# Binding a minibinder to RNA 2',3'-cyclic phosphodiesterase

The target is an RNA 2',3'-cyclic phosphodiesterase from Colwelliaceae.

Target sequence: MSRYFIALDISTQSKQAIAQWRSEHLNEKINNAKAIPWANFHITLVFIGQLSSDSYNELIAALSKALPHGQHSQHELLLSHIGLFSKPKVLYIGLSDTPDWLSSLQQHIHDISQRFLEGPQHTKYLPHLSIYRKATSQPEFHTKLSMPLTIKSFSLYQSISSHSGVKYFPKKTWLMS

The starting binder is a helical miniprotein of 77 residues.

Starting sequence: QLSLEELRRRIAERLRRRLEEFAEEEEEDAQYILEYFYAEVDDPDDDDGDASLGRLVREYDVDVDAVVREFFARRAQ

The site spans strands and loops, mixing the target's nonpolar F47, F85, P88 and V90 with its basic R3, K87, R133 and K134. All structures and binding effects described here are computed, and none has been measured.

Mutations are always in the binder. Each variant is made from, and compared with, the best design so far, called the incumbent.

## E25→R/E27→S

Predicted binding is essentially unchanged by E25→R/E27→S. In helix 1, E25 hydrogen-bonds to the target's S86 and lies against K87, whereas arginine brings a like charge near that lysine. The binder's E26 takes over the old contacts, which may compensate. Loop position 27 makes no lasting contact in either form, and the starting design remains the incumbent.

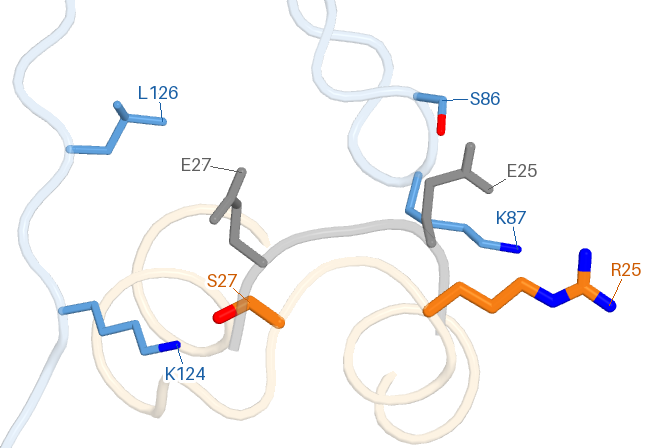
E25→R/E27→S near the target's S86 and K87, with old side chains gray, new ones orange and target residues blue. These views use one predicted model apiece and draw its polar contacts as dashes; a bond that most other predictions lack is treated as absent in the text.

## E25→D/E35→Q

The pair E25→D/E35→Q is expected to enhance affinity. The shorter D25 gives up the target's S86 but forms a salt bridge with K87. In helix 2, Q35 loses the glutamate's hydrogen bonds to the target's H42 and T44 while staying against F47, where a neutral amide may be easier to bury. Either mutation could be responsible, and both pass into the new incumbent.

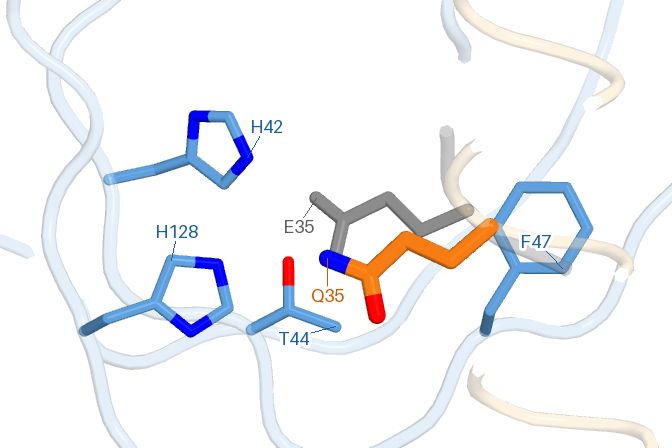
E35→Q with the target's H42, T44, F47 and H128.

## Y38→E

Y38→E sharply reduces predicted binding. The helix 2 tyrosine rests against the target's R3 and F47. Glutamate reaches both and adds a salt bridge to R3, yet the binder shifts and loses contacts with G119 and P120. The ion pair apparently cannot replace a broad aromatic face.

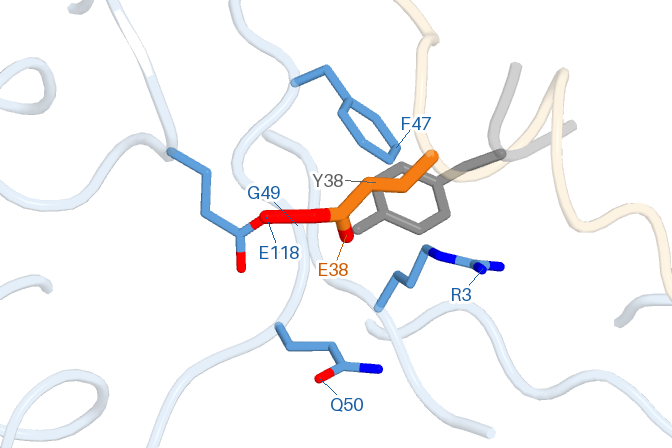
Y38→E beside the target's R3 and F47.

## E21→K

With E21→K, affinity is expected to fall. A backbone hydrogen bond between this helix 1 position and the target's K87 disappears, and the new lysine finds no stable partner. Added positive charge near K87 is a plausible cause.

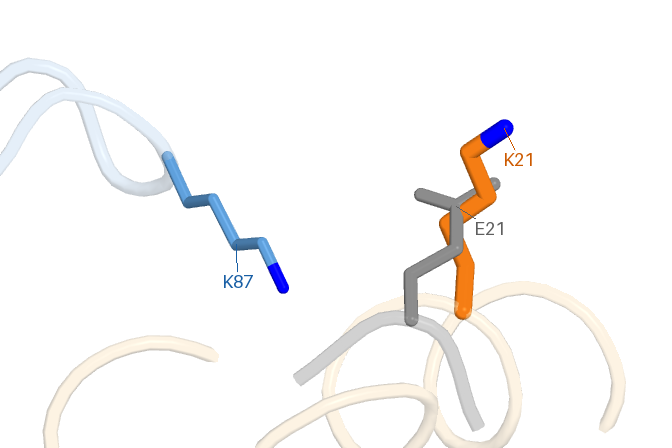
E21→K and the target's K87.

## R18→Y

Predicted binding is greatly reduced by R18→Y. From helix 1, arginine hydrogen-bonds to the backbone of the target's K87; tyrosine makes no persistent contact. The binder's E21 loses its bond to K87 too, suggesting that the long, flexible arginine helps hold the helix against this loop.

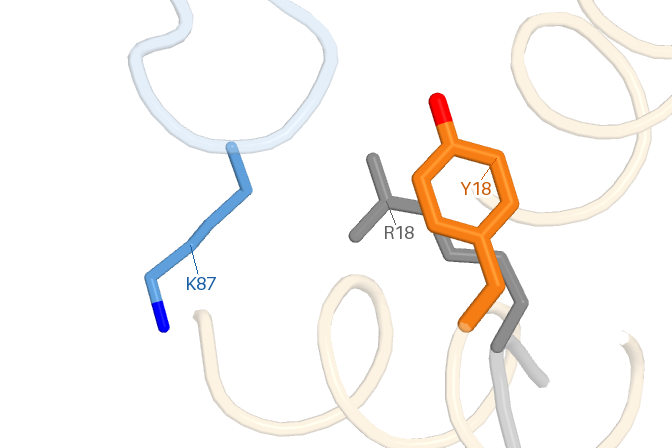
R18→Y near the target's K87.

## Y36→F

Y36→F improves predicted binding. This helix 2 ring sits against the target's F85, P88 and V90, and phenylalanine keeps that packing while giving up a hydrogen bond to H128. In such nonpolar surroundings, the bond may not repay the cost of stripping water from the hydroxyl. The variant becomes the incumbent.

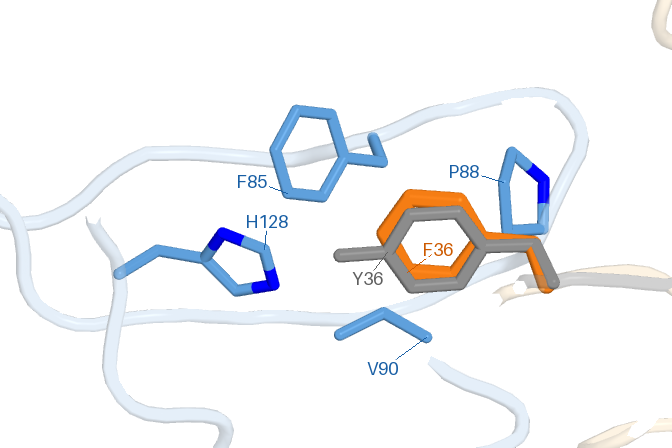
Y36→F among the target's F85, P88, V90 and H128.

## Y32→E/Y38→F

A large loss of affinity is predicted for Y32→E/Y38→F, both in helix 2. Y32 grazes the target's F85 and P88, while glutamate only brushes L126. F38 preserves the contacts with the target's R3 and F47. These small contact changes do not explain so large a loss or show which mutation causes it.

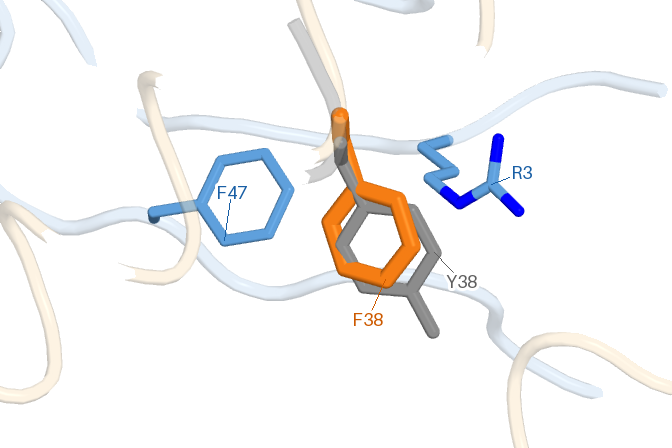
Y38→F against the target's R3 and F47.

## E28→G

E28→G leaves predicted binding about where it was. The loop glutamate's contact with the target's H122 vanishes, as does the salt bridge from the binder's D25, but its Y32 settles more firmly against the target's F85 and P88. Gains and losses may cancel, and the incumbent stays.

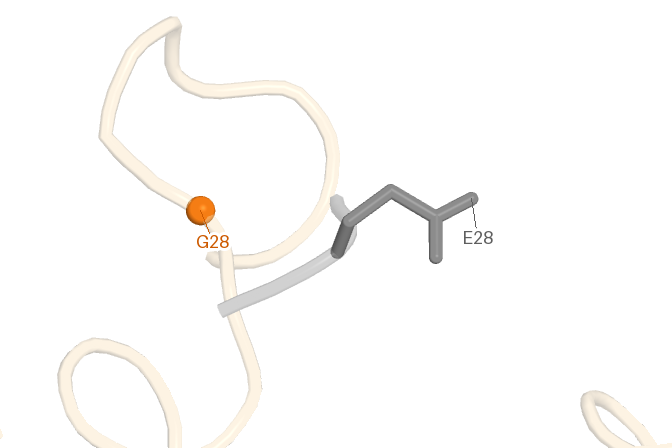
E28→G, with the old binder laid onto the new pose and no target residue near enough to draw.

## F22→Y/D29→W

Together, F22→Y/D29→W are expected to reduce affinity. Y22 keeps the helix 1 contacts with the target's K87 and P88. Loop residue 29, formerly just skimming the target's K124, now lays an indole against F85, K87 and P88. Meanwhile the binder's Q31 loses its hold on the target's F47, so the new packing may come at the expense of helix 2.

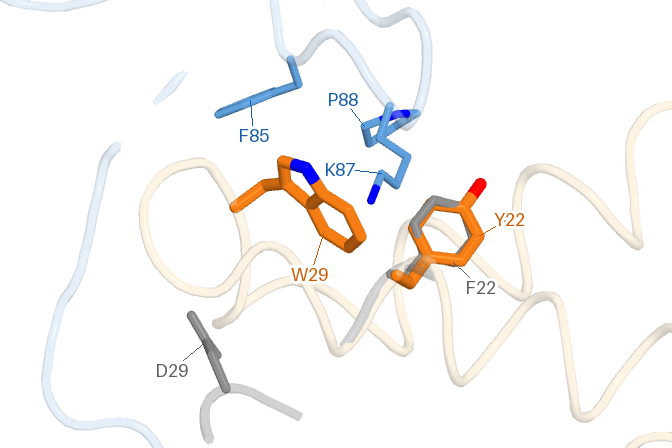
F22→Y/D29→W with the target's F85, K87 and P88, the old binder laid onto the new pose.

## E27→Q/Y32→E

Predicted binding drops steeply with E27→Q/Y32→E. Previously free of the target, position 27 now meets F85, while E32 leaves F85 and P88 to hydrogen-bond with H128 and S130. The binder moves, and its E21, F22 and D25 lose interactions with the target's K87. The new bonds appear to be poor compensation.

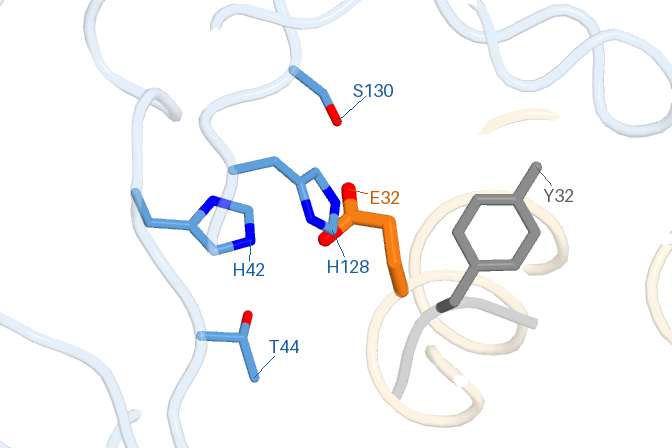
Y32→E near the target's H128 and S130, the old binder laid onto the new pose.

## L34→I

L34→I is expected to reduce affinity severely. Both side chains touch the target's F47 from helix 2, but the binder's E21 and D25 lose K87, and its D29 and Q31 gain contacts around the target's H122. Isoleucine branches closer to the backbone and is less suited to a helix, which may alter how the binder seats.

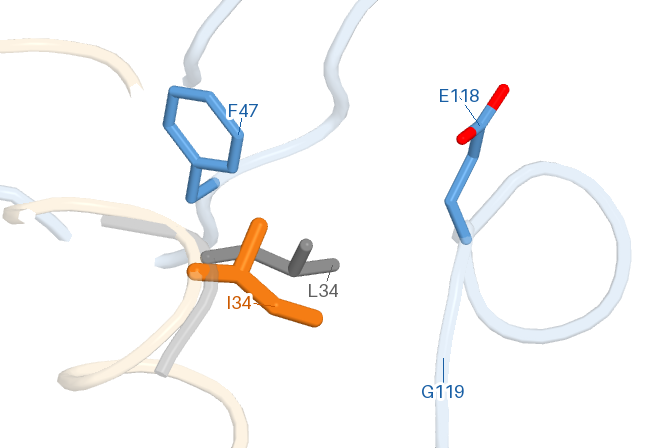
L34→I beside the target's F47, E118 and G119.

## E27→Q/D29→G

The loop mutations E27→Q/D29→G lower predicted binding. Q27 gains a faint contact with the target's K124, and position 29 trades its own faint K124 contact for one with H122. The salt bridge from the binder's D25 to K87 is lost. Removing negative charge or loosening the loop could each contribute.

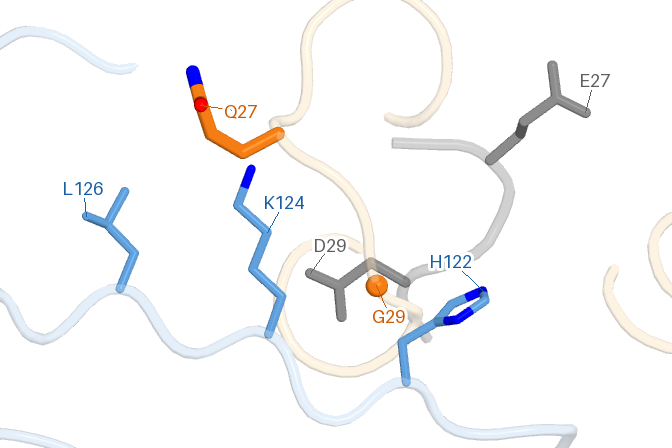
E27→Q/D29→G near the target's H122, K124 and L126.

## I11→V/F36→Y

Affinity is expected to decline with I11→V/F36→Y. Position 11, in helix 1, stays clear of the target. The restored tyrosine touches the target's F85 and P88 but no longer V90. This agrees with the earlier preference for phenylalanine, although V11 may also play a part.

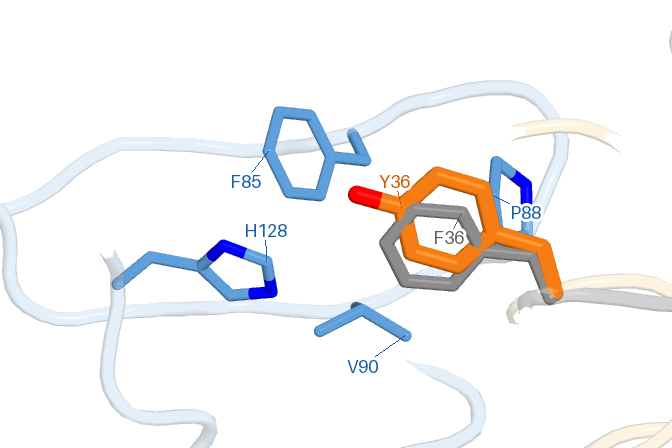
F36→Y with the target's F85, P88, V90 and H128.

## Y32→E

On its own, Y32→E reduces predicted binding. Tyrosine's light contact with the target's F85 and P88 dwindles to a slight touch on F85. The ring may shelter this nonpolar patch or support the binder's fold. The loss is smaller than in either double variant containing E32, so their other mutations probably added to it.

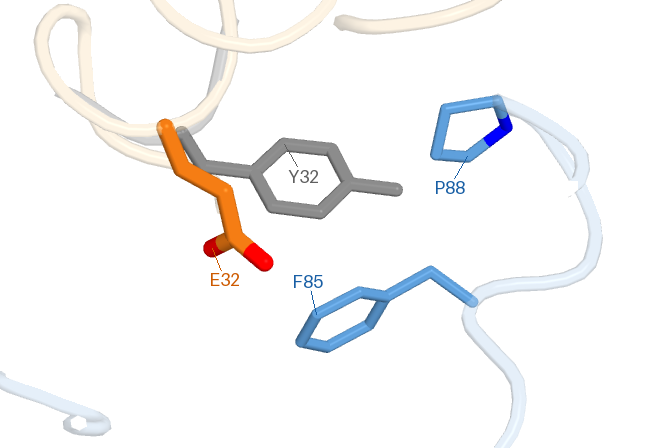
Y32→E beside the target's F85 and P88.

## D45→E

No clear change in predicted binding follows D45→E. The longer loop residue keeps its salt bridge to the target's R133, adds one to K34 and makes a backbone hydrogen bond with K134. The binder's D43, however, loses its salt bridge to K134. This basic patch seems to accept either acid, and the incumbent is retained.

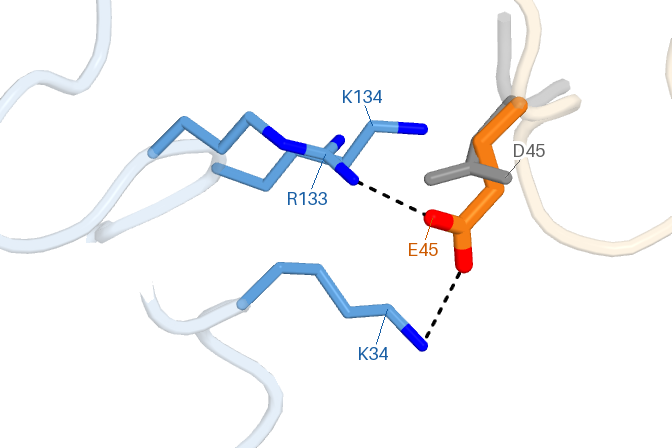
D45→E among the target's K34, R133 and K134.

## Q35→E/V68→T

Predicted binding is reduced by Q35→E/V68→T. E35 stays against the target's F47 and gains a hydrogen bond to H128. In helix 4, T68 loses valine's marginal contact with the target's E118, and the binder's F72 also parts from that residue. Burying a charge at 35 or disturbing helix 4 could account for the result.

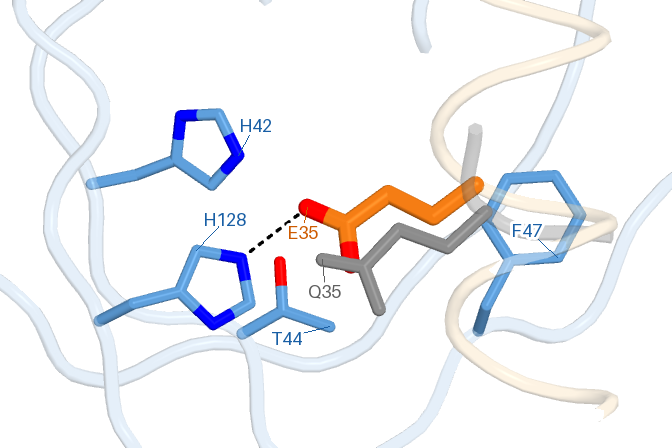
Q35→E with the target's H42, T44, F47 and H128.

## What the target asks of a binder

The best design overall carries E25→D/E35→Q/Y36→F. Its predicted binding is far better than that of the starting design, and its interface is modelled with confidence.

Final sequence: QLSLEELRRRIAERLRRRLEEFAEDEEEDAQYILQFFYAEVDDPDDDDGDASLGRLVREYDVDVDAVVREFFARRAQ

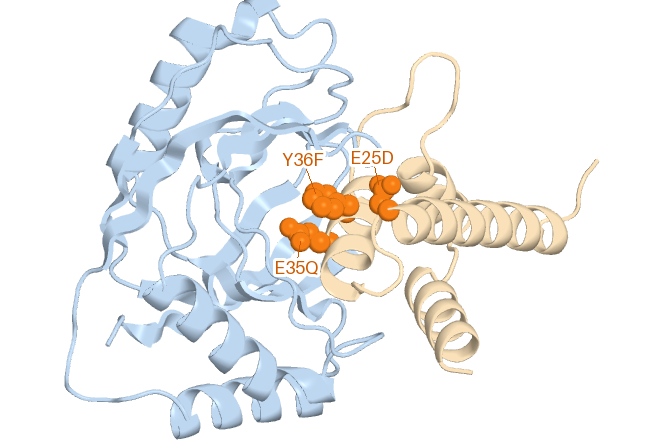
The final complex, with the target pale blue, the binder pale orange and side chains that differ from the start as orange spheres.

The predictions favor a nonpolar center on the binder's helix 2. Phenylalanine at 36 covers the target's F85, P88 and V90, with tyrosine at 32 nearby. Leucine at 34 and tyrosine at 38 meet the target's F47, alongside glutamines at 31 and 35. On helix 4, the binder's F72 rests on the target's loop from E118 to P120.

Around this center they favor complementary polar groups. The binder's R18 bonds to the backbone of the target's K87, with E21 and D25 engaging the same residue, though D25 and Q35 gain their advantage only as a tested pair. Acids at binder positions 42 and 65 pair with the target's R3, and those at 43, 45 and 47 with R133 or K134. Position 28 tolerates glycine, and 45 takes either acid.

The models argue against glutamate at binder positions 32 or 38, tyrosine at 18 or 36, lysine at 21 and isoleucine at 34. An extra hydrogen bond or salt bridge is not expected to help when it costs aromatic packing or unseats the binder.